The target was the DUF2922 domain-containing protein from Weissella.

Target sequence: MKELKMMFESTNPEKPNQKAILKMADVDETLTGAQVAAEMQKFASFTFVVNTHGEPRFGAPKAASFVTTEKRPVF

Starting binder sequence: SDADRAILRLRLADGRIITVVIGDDDPDDPDLPEFARQFVRNTKTADKDELNRFISIFAYLAFFNGPPELEQ

Modelled complex:
Amino acid sequence: MKELKMMFESTNPEKPNQKAILKMADVDETLTGAQVAAEMQKFASFTFVVNTHGEPRFGAPKAASFVTTEKRPVF
Amino acid sequence: SDADRAILRLRLADGRIITVVIGDDDPDDPDLPEFARQFVRNTKTADKDELNRFISIFAYLAFFNGPPELEQ
């Protein structure tokens, strides 16, 4: 199972360490970091993806990682 | 598991469903439940072209080098 975890900077100056996270399954692992970051930058532009104060829910791209889960048998 | 999550089911033009999760690894995100309710309301009235651009981001991320284009 593979997921893309996208982490965005906080848009709330009162909580600068608050993290906004998007995850999705079934991602294309051949994407480069630059390609992922370019897509992440688009989320701030949508008028319907806003917090209760009208600010974007997702700030600037902070980090992205592919997450793979593997089970290791112990018997 | 973390109860501070919102789950989105996005239907692509080809009919496939992509699951997107908002919130994870956040120990405390008190704004997420209200964001999720507001998001659902906002998508019902959002500009259709804007919604399609939003969904297209996830389609791109899921199928950047994927199988041949599905016939429509």
């Amino acid at each position: 199972m593979k997921e893309l975890k996208m982490m965005f900077e906080s848009t709330n100056p009162e909580k600068p360490n608050q993290k906004a996270i998007l995850k999705m399954a079934d991602v294309d692992e051949t994407l480069t970091g630059a390609q992922v970051a370019a897509e992440m930058q688009k989320f701030a532009s949508f008028t319907f993806v806003v917090n209760t104060h009208g600010e974007p829910r997702f700030g600037a791209p902070k980090a992205a990682s592919f997450v793979t889960t593997e089970k290791r048998p112990v018997f | 598991s973390d109860a501070d999550r919102a789950i989105l089911r996005l239907r692509l033009a080809d009919g496939r469903i992509i699951t997107v999760v908002i919130g994870d690894d956040d120990p405390d995100d008190p704004d997420l439940p209200e964001f999720a309710r507001q998001f659902v309301r906002n998508t019902k009235t959002a500009d259709k072209d804007e919604l399609n651009r939003f969904i297209s981001i996830f389609a791109y991320l899921a199928f950047f080098n994927g199988p041949p284009e599905l016939e429509q």

All structures and outcomes below were computed rather than measured, and remain plausible but untested predictions.

## Trial 1

The binder received Asp25 to Thr and Phe54 to Leu. Asp25, in a loop, had salt-bridged target Lys5 and touched Ile21; Phe54, on helix 2, had nestled among target Phe43, Phe46, Phe48 and Val49. Predicted binding was greatly reduced from the starting design, which remained the baseline. No reliable complex emerged. Leucine may have underfilled the aromatic cluster, though the lost charge could also have mattered.

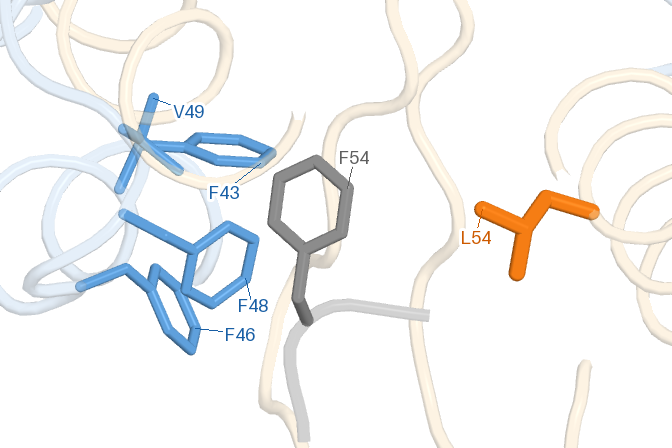
Phe54 to Leu overlaid on the earlier pose, with the old side chain gray, the new one orange, and target Phe43, Phe46, Phe48 and Val49 blue. Dashes in these pictures mark polar contacts in a single prediction; the text counts only contacts that most of the models share.

## Trial 2

Two binder loop residues changed, Asp26 to Leu and Asn65 to His. Asp26 had only grazed target Lys19, and Asn65 had no regular partner. The variant came out far behind in the prediction and could not be placed with confidence. Such sparse contacts did not explain the loss.

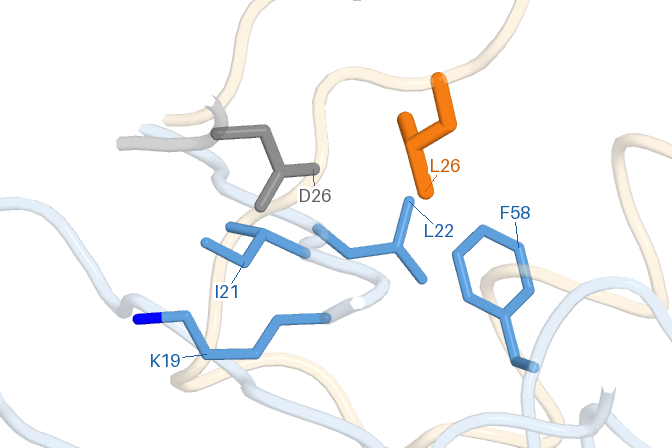
Asp26 to Leu overlaid on the earlier pose, with target Lys19, Ile21, Leu22 and Phe58.

## Trial 3

The binder's helices took Glu34 to His, Phe35 to Gln, Ile57 to Met and Leu61 to Arg. The first pair had touched target Val49, Val50, Thr52 and Arg57. Ile57 had met target Lys42, Phe43 and Phe46, and Leu61 had filled a target pocket of Leu4, Met6, Met24, Leu31 and Glu39. This was a far poorer predicted binder, with no dependable pose. Burying arginine in a mostly nonpolar pocket was one plausible cause.

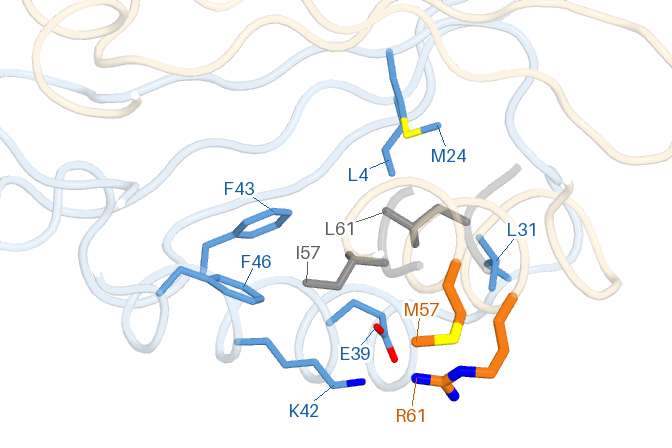
Leu61 to Arg and Ile57 to Met overlaid on the earlier pose, with target Leu4, Met24, Phe43 and Phe46.

## Trial 4

The binder edits were Val21 to Asp, Asp25 to Asn, Gln38 to Arg and Leu61 to Ile. Val21, on strand 2, had paired backbones with target Lys23, and Gln38 had brushed target Val50 through Thr52. Asp25 and Leu61 had held their salt bridge and pocket. Predicted binding was sharply reduced, leaving no trustworthy pose. Aspartate's poor fit to strands and isoleucine's different branching were both suspects.

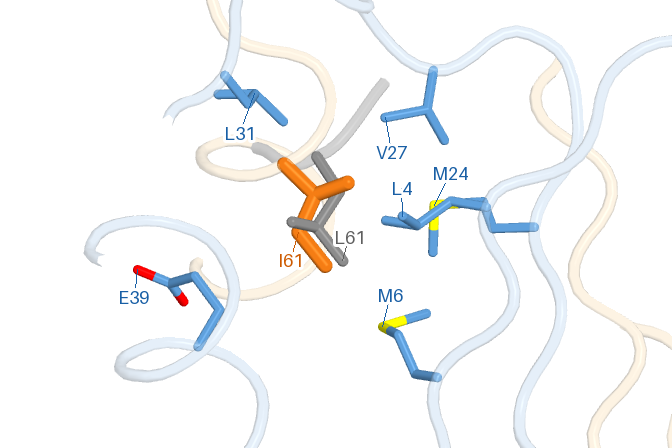
Leu61 to Ile, with target Leu4, Met6, Met24 and Leu31.

## Trial 5

The binder took Leu32 to Met and Tyr60 to Arg. Leu32 had skimmed target Arg57, while Tyr60, on helix 2, had rested against target Leu31 and Glu39. The pair was predicted to boost binding and became the baseline. Met32 stayed peripheral. Arg60 left Leu31 but formed a salt bridge with Glu39, which may have helped despite the target's nearby positive Lys42.

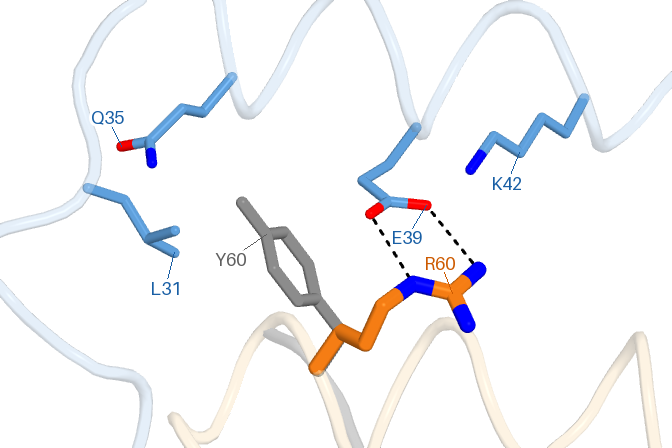
Tyr60 to Arg, with target Leu31, Gln35, Glu39 and Lys42.

## Trial 6

Val21 to Met and Leu61 to Tyr altered the binder residues lying against target Lys23 and in the Met24 pocket, respectively. The result was a much poorer predicted binder. Both kept their predecessors' contacts, and Tyr61 added a backbone hydrogen bond to target Asp28. The contacts offered no explanation, although a bulky, polar-tipped ring may have suited the pocket badly.

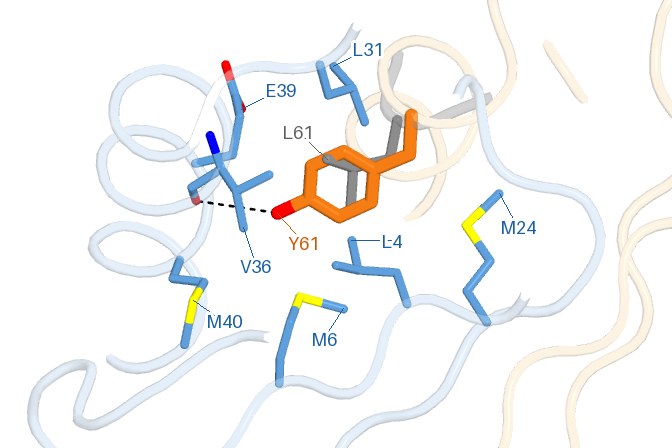
Leu61 to Tyr, with target Leu4, Met6, Met24, Leu31 and Val36.

## Trial 7

This binder carried Val21 to Glu, Asp24 to Met, Phe35 to Trp and Asn42 to Tyr. Val21 had paired with target Lys23, Asp24 had salt-bridged target Lys5, Phe35 had touched target Val50 and Arg57, and Asn42 had grazed target Phe48. In the prediction, it fell far behind. Met24 lay against target Gln18 through Ala20 and Arg57, Trp35 hydrogen-bonded to Val50's backbone, and Tyr42 leaned on Phe48. Binder Thr43 lost Phe48, suggesting that the added bulk disturbed helix 1.

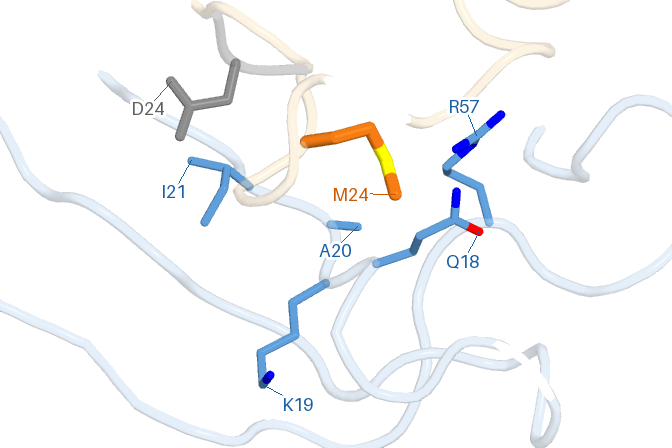
Asp24 to Met, with the old binder overlaid on the new pose beside target Gln18, Lys19, Ala20 and Arg57.

## Trial 8

Two binder side chains grew, Val20 to Ile and Ala46 to Leu. Val20 had scarcely reached target Leu22 through Met24, and Ala46 had sat against target Phe48. Predicted binding was reduced. Ile20 now pressed on Leu22 and Met24, and Leu46 kept Phe48, but hydrogen bonds from binder Thr19 to target Ala25 and binder Glu50 to target Thr47 disappeared. Extra packing may have displaced these neighbors.

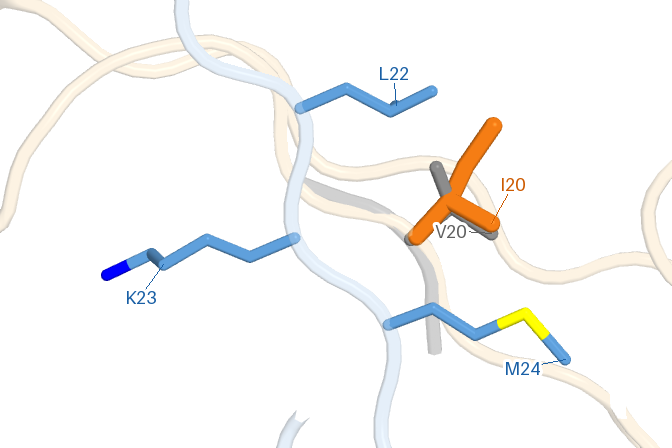
Val20 to Ile, with target Leu22, Lys23 and Met24.

## Trial 9

Binder strand 2 received Val21 to Glu and Asp24 to Ser. Val21 had lain along target Lys23, and Asp24 had engaged target Lys5 and Ile21. The variant came out ahead in the prediction, and both edits were carried forward. Glu21 kept the backbone bond without forming a salt bridge. Binder Gly23 and Asp25 gained backbone hydrogen bonds to target Arg57 and Lys19, respectively, so the small serine perhaps let the strand settle more closely.

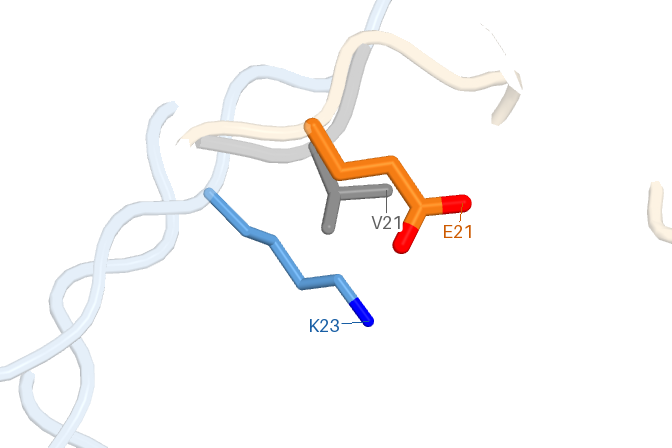
Val21 to Glu, beside target Lys23.

## Trial 10

The binder edits were Ile22 to Val, Glu34 to Ser, Leu51 to Phe and Arg60 to Tyr. The old residues had contacted target Phe58, Thr52, Phe48 and Glu39, in that order. Together the edits were predicted to diminish binding greatly. Val22 and Phe51 kept their partners, but Ser34 hardly reached Thr52, Tyr60 lacked the salt bridge, and binder Gly23 lost its bond to target Arg57. Several losses probably added up.

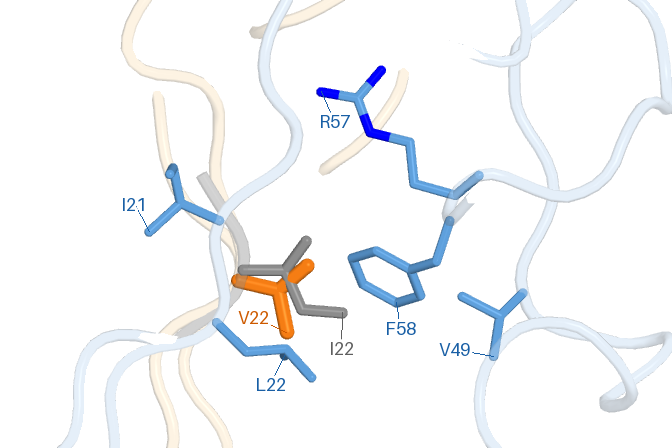
Ile22 to Val, with target Leu22, Val49, Arg57 and Phe58.

## Trial 11

The binder took Glu21 to Lys and Ile57 to Leu. Glu21 had paired with target Lys23, and Ile57 had touched target Glu39, Lys42, Phe43 and Phe46. This was a poorer predicted binder. Lys21 kept the backbone bond and rested on Lys23, while Leu57 lost Glu39. Either neighboring positive charges or altered helix packing could have been responsible.

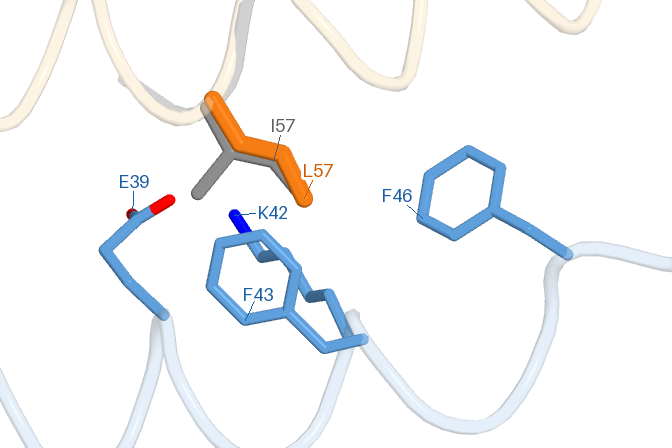
Ile57 to Leu, with target Glu39, Lys42, Phe43 and Phe46.

## Trial 12

Glu21 to Val and Arg60 to Tyr restored two starting binder residues. Glu21 had bonded to the backbone of target Lys23, and Arg60 had salt-bridged target Glu39. The prediction put this variant behind the baseline. Val21 preserved the strand pairing, and Tyr60 lay against target Leu31 and Glu39. Losing the Glu39 bridge, and another between binder Asp31 and target Lys15, may have outweighed a regained one between binder Asp29 and target Arg57.

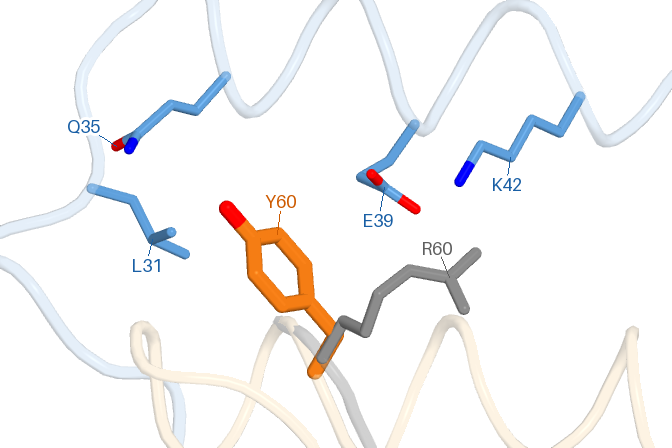
Arg60 to Tyr, with target Leu31, Gln35, Glu39 and Lys42.

## Trial 13

This binder combined Ile7 to Val with Glu50 to Thr. Ile7, on strand 1, had no lasting target contact; Glu50 had touched target Phe46 through Phe48 and hydrogen-bonded to Thr47. Predicted binding was essentially unchanged, and the baseline stayed. Thr50 retained both phenylalanines but lost the Thr47 bonds, suggesting that those were dispensable.

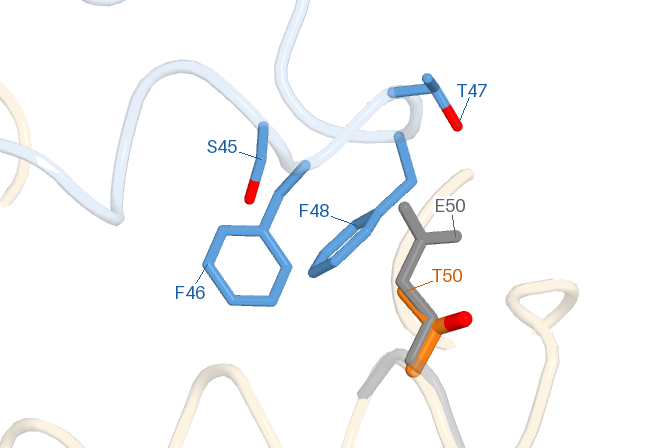
Glu50 to Thr, with target Ser45, Phe46, Thr47 and Phe48.

## Trial 14

The binder received Thr19 to Leu and Asn42 to Trp. Thr19 had paired backbones with target Ala25, and Asn42 had hydrogen-bonded to the backbone of target Phe48. A large reduction in predicted binding followed. Leu19 made only glancing contact, and Trp42 lay on target Phe46 and Phe48. The added nonpolar surface apparently could not replace the two lost bonds.

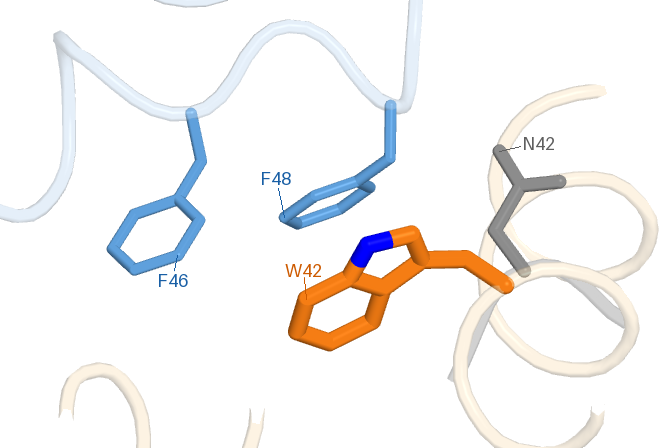
Asn42 to Trp, with the old binder overlaid on the new pose beside target Phe46 and Phe48.

## Trial 15

Binder helix 2 took Arg53 to Trp and Leu61 to Ala. Arg53 had touched target Phe46, and Leu61 had occupied the target's Met24 pocket. The edits were predicted to diminish binding. Trp53 additionally reached target Lys42. Ala61 bonded to the backbone of target Asp28 but packed against Met24 alone, making an underfilled pocket the likelier cause.

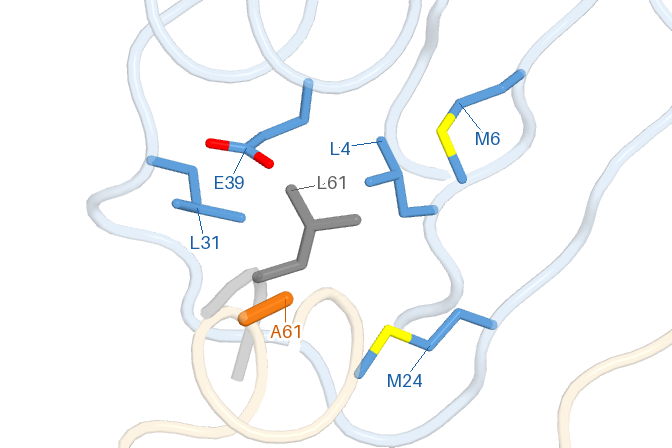
Leu61 to Ala, with target Leu4, Met6, Met24, Leu31 and Glu39.

## Trial 16

The binder edits were Met32 to Leu, Val40 to Arg, Arg60 to Tyr and Phe63 to Gly. Met32 had grazed target Arg57, Val40 had no steady partner, Arg60 had bridged to target Glu39, and Phe63 had touched target Asp28 and Leu31. Predicted binding was improved, making this the baseline. Leu32 and Arg40 added no contacts, Gly63 largely withdrew, and Tyr60 covered Leu31 and Glu39. Binder Ile18, Ile22 and Ser24 gained contacts with target Asp26, Arg57 and Gln18, respectively. Removing Phe63 may have made room for tyrosine, though no edit was tested alone.

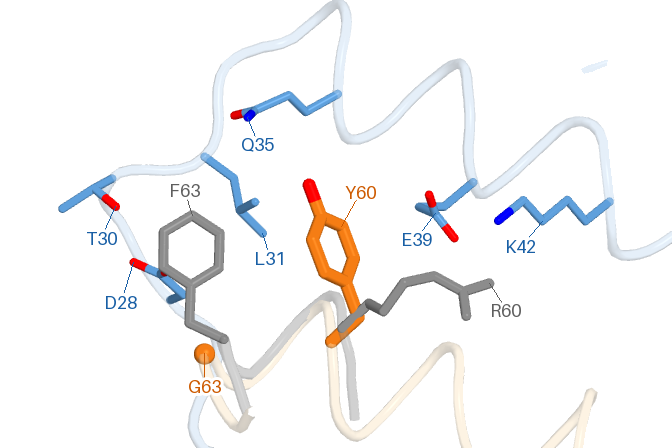
Arg60 to Tyr and Phe63 to Gly, with target Asp28, Leu31, Glu39 and Lys42.

## What the predictions favored

Trial 16 gave the best design, a far better predicted binder than the start. Its net edits were Val21 to Glu, Asp24 to Ser, Val40 to Arg and Phe63 to Gly.

Final binder sequence: SDADRAILRLRLADGRIITVEIGSDDPDDPDLPEFARQFRRNTKTADKDELNRFISIFAYLAGFNGPPELEQ

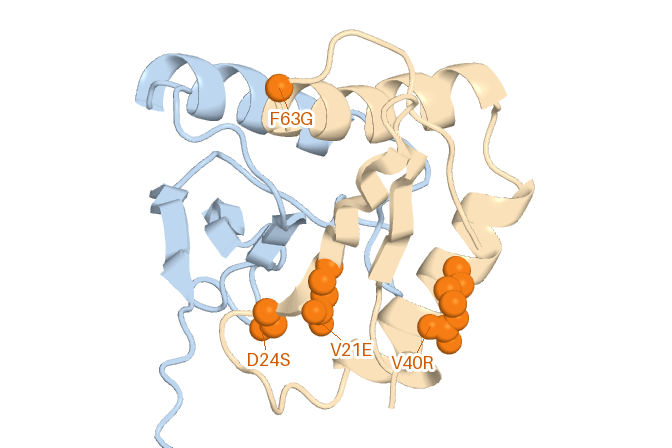
The final complex, with the target pale blue, the binder pale orange and side chains that differ from the start as orange spheres.

Because edits came in groups, preferences at single positions were inferred. The predictions favored a binder strand pairing through residues 19, 21, 23 and 25 with the backbone of target Ala25, Lys23, Ile21 and Lys19, with Glu21 and a small Ser24 doing well together. They also favored nonpolar packing from helix 2: aromatic Phe54 and branched Ile57 against target Phe43 and Phe46, and leucine at 61 in the target's Met24 pocket. On helix 1, binder Phe35 suited target Val50 and Arg57, and polar Asn42 suited the backbone of target Phe48. Binder position 60 accommodated arginine facing target Glu39, or tyrosine alongside Gly63.

The changes to avoid, all seen in poorer predicted binders, were replacing Leu61, placing large rings at 42, removing the loop aspartates at 25 and 26, and adding bulk at the expense of backbone pairing.